# Shaping a minibinder for a RelE/ParE family toxin

Our target was a RelE/ParE family toxin from a type II toxin-antitoxin system in Bacteroidota. The site was a stretch of largely hydrophobic strand surface, bordered by polar and charged loops.

The target sequence: MAKRKIVWTNSAKLELKEILIYWTNKTKSKTYSKKLSTSFSEAVNLLSQHPKIGRTTTTDENTRISIVRNYLIFYEATETQLIILSIWDARRDENDTDFDYT

The starting minibinder, 74 residues long: SEEKKRKRRVLLVYLAYALETAQEVIAAGGEDMKEELRKIKRQVERVRREAEDIMDPEMEELEREALRIIDAVQ

Predicted complex (target, then binder):
Amino acid sequence: MAKRKIVWTNSAKLELKEILIYWTNKTKSKTYSKKLSTSFSEAVNLLSQHPKIGRTTTTDENTRISIVRNYLIFYEATETQLIILSIWDARRDENDTDFDYT
Amino acid sequence: SEEKKRKRRVLLVYLAYALETAQEVIAAGGEDMKEELRKIKRQVERVRREAEDIMDPEMEELEREALRIIDAVQ
């Protein structure tokens, strides 16, 4: 299957950077943030080949959502591009409770 | 601006996702239902808190409906 060119919007780039910095600072290590970065890369690569994996909503047929760990990836696909629109922390408004970082 | 329009589109889609997910959780009715709905409610409230300056009537209707159905079962 043809692989689409992956294009990150400026806001999506900034959101990913903020997420990785947050986890590096919170855990005082790059171990989890590197694991998370790899998970995003793998997910985005898969979506570039199979963009219909993510779900749509009733309000916008072109914007799709895929889930990576506790994050929502908002994206759209054209015939030639996979455009990463935003990354949203699905658990950001929950209390910062202990959970397994391994 | 184009960036603001894109942000609105993402948040609109998120609110629709939250409503649809809440409906799915309620329909499933499992033992995790109330906890899952509480998480969705917090995320909807976060949209209002962090993006109030770009909220419009379409987004507000989705927000209102999502909160209505979640609150009805809490």
């Amino acid at each position: 299957m043809a692989k689409r060119k992956i294009v990150w919007t400026n806001s999506a780039k900034l959101e990913l950077k903020e997420i990785l910095i947050y986890w590096t600072n919170k855990t005082k290590s790059k171990t989890y943030s590197k694991k998370l970065s790899t998970s995003f890369s793998e997910a985005v690569n898969l979506l570039s080949q199979h963009p219909k994996i993510g779900r749509t909503t009733t309000t916008d047929e072109n914007t799709r959502i895929s889930i990576v760990r506790n994050y929502l990836i908002f994206y759209e696909a054209t015939e030639t591009q996979l455009i990463i629109l935003s990354i949203w922390d699905a658990r950001r408004d929950e209390n910062d409770t202990d959970f397994d970082y391994t | 601006s184009e960036e603001k329009k894109r942000k609105r589109r993402v948040l609109l889609v998120y609110l629709a996702y939250a409503l649809e997910t809440a409906q799915e959780v309620i329909a499933a009715g499992g033992e995790d239902m109330k906890e899952e709905l509480r998480k969705i409610k917090r995320q909807v409230e976060r949209v209002r808190r962090e993006a109030e300056d770009i909220m419009d009537p379409e987004m507000e209707e989705l927000e209102r409906e999502a909160l209505r159905i979640i609150d009805a079962v809490q």

Every structure and outcome here came from computation, not from measurement.

At the start, the binder's first helix lay across the target's I65, L72 and F74 and reached the loop around R55, while its second helix met target W88. In each round, a script made replacements in the best design so far.

## V10→T + V13→Y + E20→G

These first-helix replacements were predicted to weaken binding greatly. Binder V10 and V13 had rested against target F74, and binder E20 had formed a salt bridge with target R55. The variant could not be placed reliably, so crowding by tyrosine and loss of the charge pair were only possible explanations.

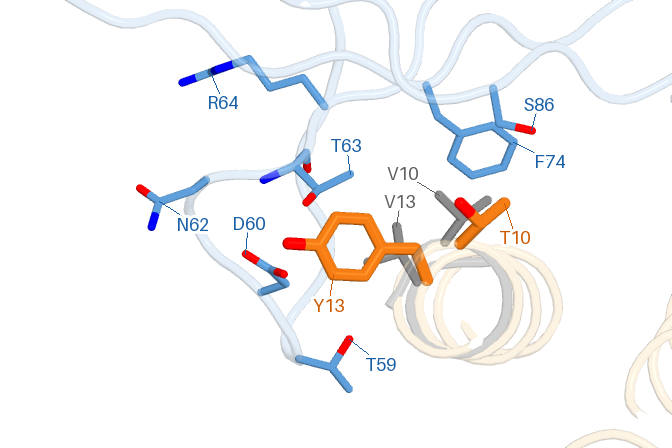
V13→Y and V10→T laid onto the earlier pose near target T63, F74 and S86, with old side chains gray, new ones orange and target residues blue. These views use one predicted model apiece and draw its polar contacts as dashes; only those that persist from model to model count as bonds in the text.

## R6→S + A16→N + Y17→Q

The predicted effect of this trio was strongly negative. On the binder's first helix, R6 had touched target T9 and L85, A16 target T57 and T59, and Y17 target R55, I65 and L72. Polar substitutes plausibly spoiled that packing, although no trustworthy pose emerged.

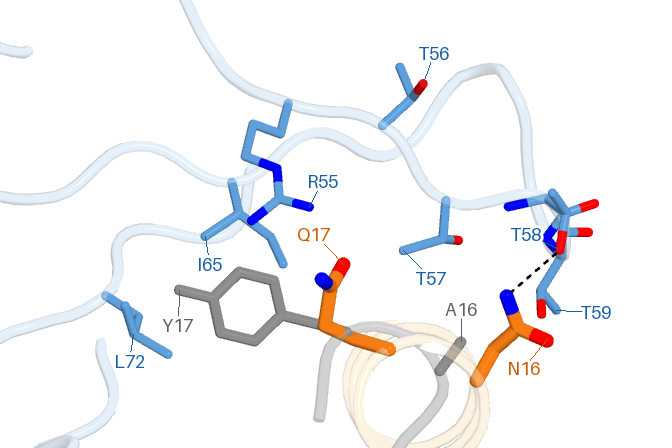
Y17→Q and A16→N beside target R55, T57, T59, I65 and L72.

## R6→H + Y17→M + Q43→W

This combination was predicted to be deleterious. It changed two first-helix contacts, removing the ring of binder Y17, and added bulk where Q43, on the second helix, had met target A90. With the new pose uncertain, the cause remained open.

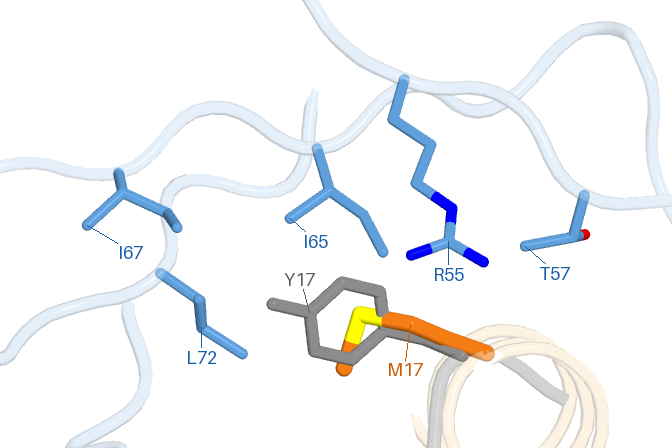
Y17→M among target R55, I65, I67 and L72.

## V13→S + E50→W

Together, these were predicted to be neutral. On the first helix, serine kept valine's contact with target T63 but lost D60, I65 and F74. On the second, tryptophan packed against target W88, which glutamate had only grazed; binder V10 also gained contact with W88, while binder R46 lost it. Gains may have offset losses, and the starting design stayed.

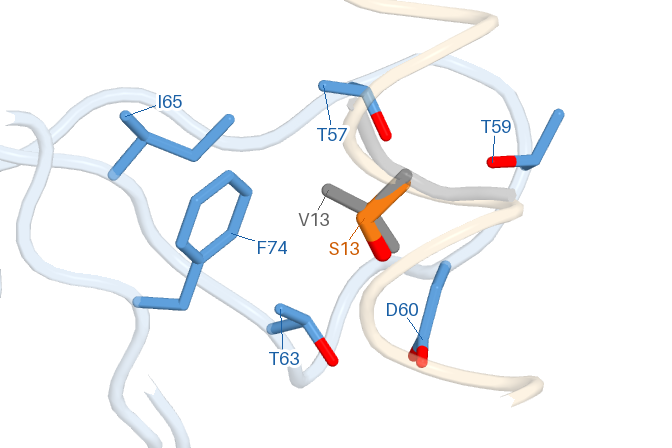
V13→S near target D60, T63, I65 and F74.

## V47→M

This second-helix replacement left predicted binding about the same. Methionine, like valine, lay against target W88, suggesting that either hydrophobic side chain suited the spot. That tryptophan gained binder V10 as a neighbour and lost binder R46, while binder E50 paired with target R92. The replacement was not kept.

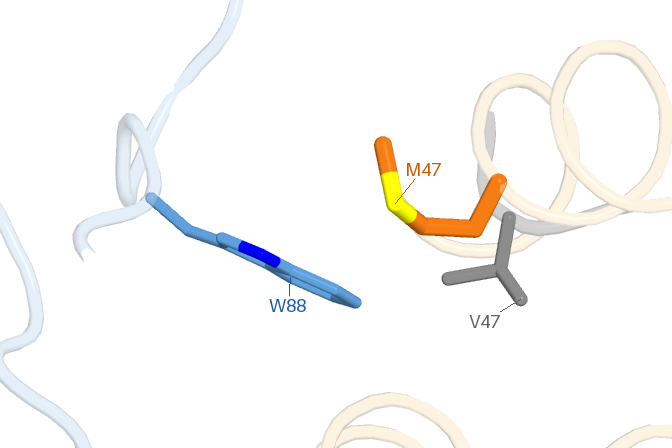
V47→M beside target W88.

## R6→I

R6→I was predicted to strengthen binding, and the variant became the best design so far. Both side chains reached from the first helix to target T9 and L85. Since the partners were unchanged, the likely difference was chemistry: a compact hydrocarbon may suit a leucine neighbour better than a long, charged arginine does.

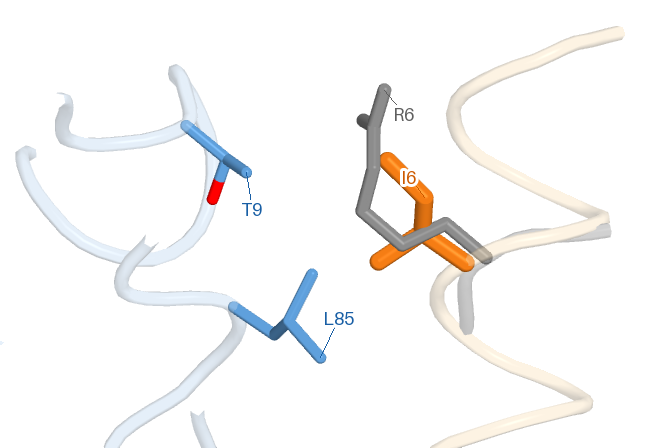
R6→I next to target T9 and L85.

## L12→S

The predicted effect of L12→S was positive, and it was carried forward. Leucine, on the first helix, had leaned on target T59, which serine hardly reached. Elsewhere, binder Q43 gained a hydrogen bond to the backbone of target R92. Perhaps the smaller residue let the binder settle differently; the local contacts alone did not explain the gain.

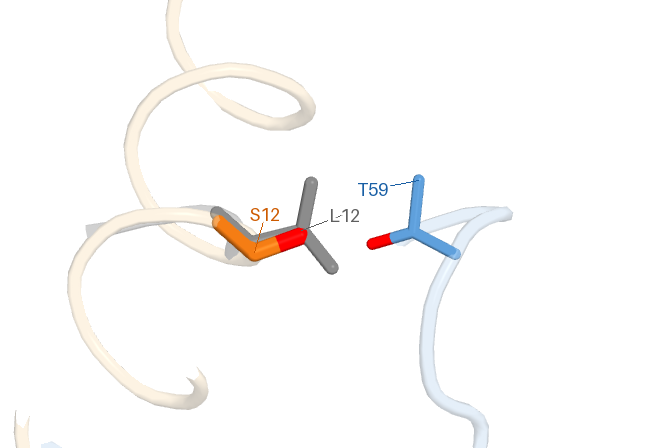
L12→S beside target T59.

## Y14→L + R42→K

This pair was predicted to be beneficial, and both replacements were kept. On the first helix, leucine preserved tyrosine's contacts with target F74 and W88 but gave up L72. On the second, lysine lay against target D93, which arginine had merely brushed, and binder E50 gained contact with target W88. Leucine may have fitted the aromatic rings more comfortably, but neither replacement was tested alone.

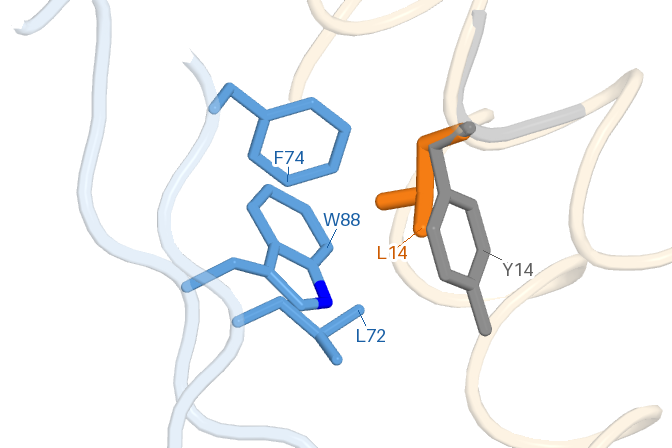
Y14→L among target L72, F74 and W88.

## Y17→V

On its own, Y17→V was predicted to weaken binding sharply. The first-helix tyrosine had spanned target R55, I65 and L72; valine reached only R55. Binder E24 also lost its salt bridge to target R55, binder E20 its packing with target T57, and binder Q43 its contact with target A90. The long aromatic side chain therefore seemed to cover the hydrophobic strands and steady the wider interface.

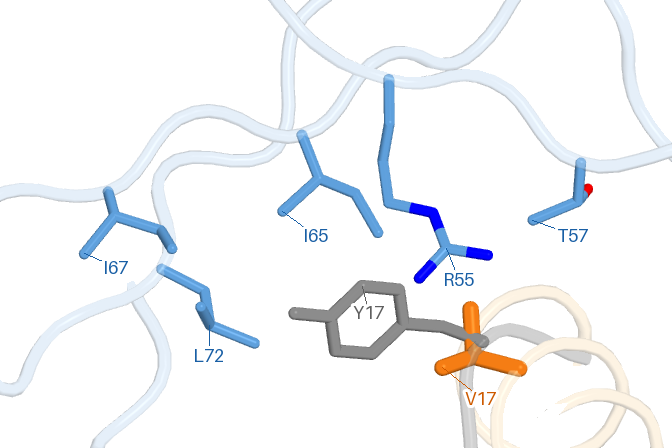
Y17→V near target R55, T57, I65 and L72.

## R9→K + E36→Q + R46→E

Here the predicted effect was strongly negative. Binder R9, on the first helix, had formed salt bridges with target D60 and E76 and a hydrogen bond with T63; lysine, lacking arginine's forked tip, kept only the E76 bridge. On the second helix, R46→E gained a salt bridge to target R92, but lost a hydrogen bond to the target's D89 backbone and put negative charge near D93. Either change could have hurt. Binder position 36 made no lasting contact.

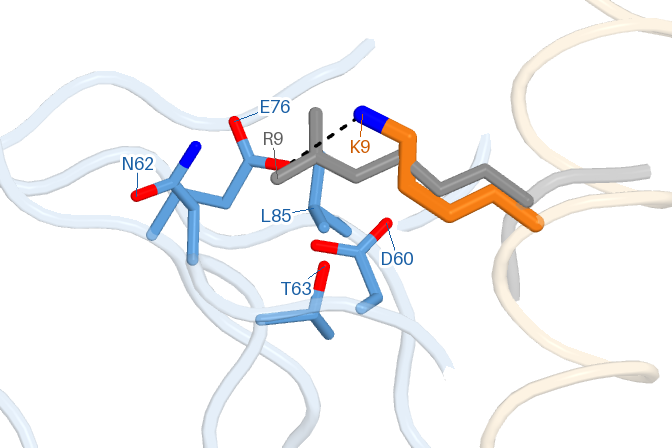
R9→K beside target D60, T63 and E76.

## E3→L + L14→I + E50→M

These replacements were predicted to be highly deleterious. Yet the contacts hardly changed: first-helix position 3 lost a faint touch on target N10, binder I14 still met target F74 and W88, and second-helix M50 still met target W88. Isoleucine branches closer to the backbone than leucine and may have fitted less well, but the contacts left the drop unexplained.

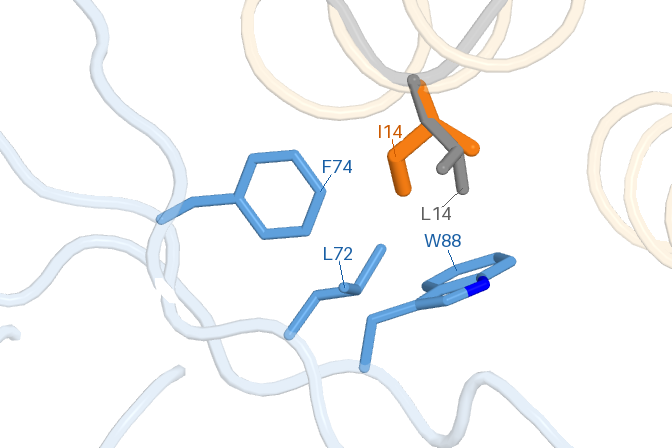
L14→I near target L72, F74 and W88.

## Y17→R + E24→M

This first-helix pair was predicted to weaken binding severely. Binder Y17 had packed against target R55, and binder E24 had paired with its charge. Adding a positive charge there while removing a negative one probably disfavoured the approach, though there was no dependable pose to check.

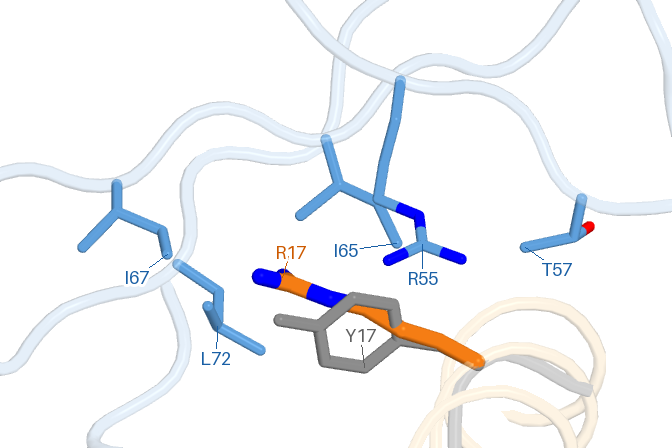
Y17→R laid onto the earlier pose near target R55, I65 and L72.

## L11→M + R46→F

A large negative effect was predicted for this round. On the first helix, methionine lost leucine's contact with target W88. On the second, phenylalanine still touched W88 but could not replace arginine's hydrogen bond to the target's D89 backbone. Binder Q43 lost its hold on target W88 and A90, and binder V13 on target D60. Hydrophobic bulk alone was apparently insufficient here.

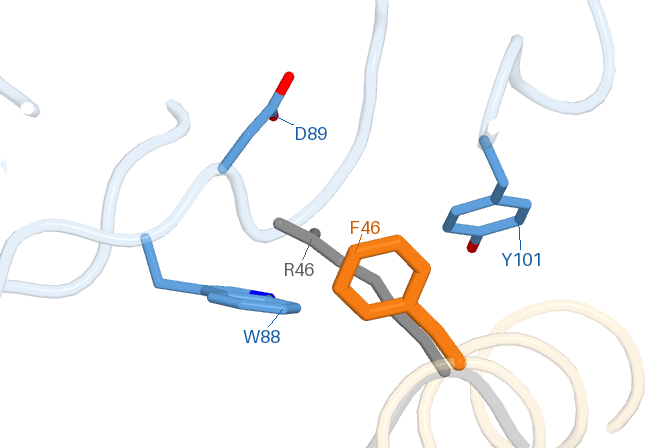
R46→F beside target W88, D89 and Y101.

## E3→M + I6→V + E20→D

These first-helix replacements were predicted to be strongly deleterious. Binder M3 reached target S11, and binder V6 still met target L85. The clearest loss was at binder position 20: glutamate had paired with target R55, packed against T57 and hydrogen-bonded to T58, whereas aspartate scarcely reached them. The same charge on a shorter arm was probably not enough.

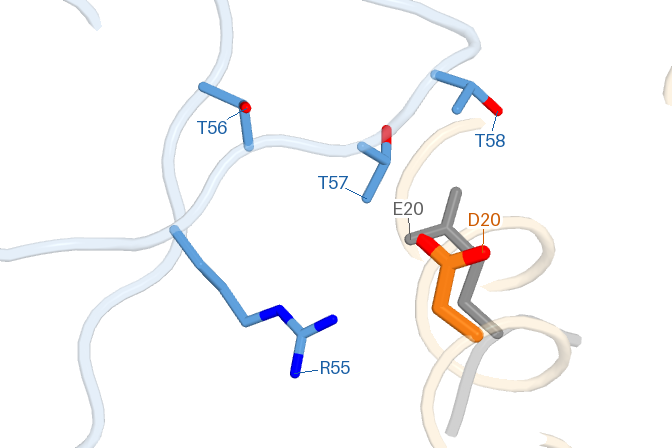
E20→D facing target R55, T57 and T58.

## I6→V + E20→K + T21→Q

This set, also on the first helix, was predicted to weaken binding greatly. Lysine lost glutamate's bonds to the loop and brought positive charge close to target R55, a likely source of repulsion. Binder V6 only skimmed target L85, and binder Q21 lacked threonine's faint contact with target R55, so the cost may have been shared.

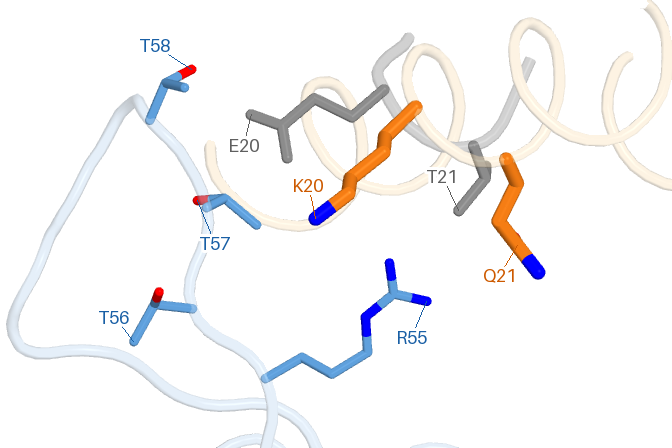
E20→K and T21→Q near target R55, T57 and T58.

## A18→L + K42→R + I54→V

The predicted effect was positive, and all three replacements were kept. Neither binder position 18, on the first helix, nor 54, in a loop, held a steady target contact before or after. Restoring arginine on the second helix traded packing against target D93 for a glancing touch on E94. The contacts did not account for the improvement.

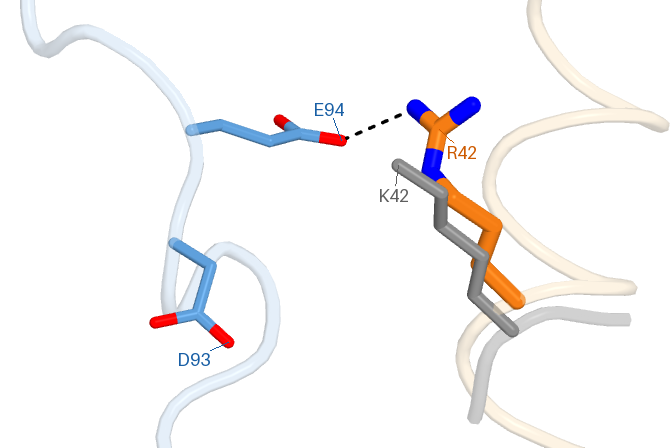
K42→R beside target D93 and E94.

## R6→I + L12→S + Y14→L + A18→L + I54→V

With position 42 back at arginine, these replacements defined the best design overall, which was predicted to bind far better than the start.

Its sequence: SEEKKIKRRVLSVLLAYLLETAQEVIAAGGEDMKEELRKIKRQVERVRREAEDVMDPEMEELEREALRIIDAVQ

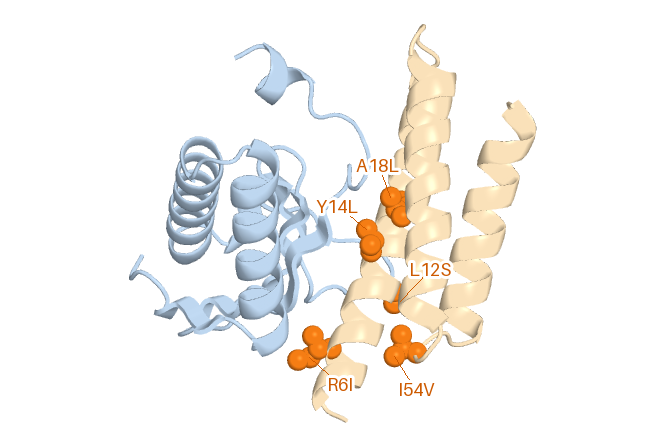
The whole final complex, with the target pale blue, the binder pale orange and side chains that differ from the start as orange spheres.

So what did this target want from a binder? Over its strands, the predictions favored hydrophobic side chains on the first helix. Isoleucine outdid arginine at binder position 6, and tyrosine far outdid valine at 17, where it reached target I65 and L72. Binder V10, L11, V13 and L14 covered the patch around target F74 and W88, although their individual contributions were never isolated. Beside target T59, a small serine was preferred to leucine.

Around that patch, the predictions favored long, complementary polar side chains: binder R9 for target D60 and E76, and binder E20 and E24 for target R55. On the second helix, Q43 and R46 hydrogen-bonded to the target's W88–A90 stretch, while binder position 47 accepted valine or methionine.

The predictions argued against removing the ring at binder position 17, shortening E20, placing positive charge near target R55, or giving up the hydrogen bonds of binder R9 and R46. Only the first of those warnings rested on a replacement made alone; the others were inferred from combinations.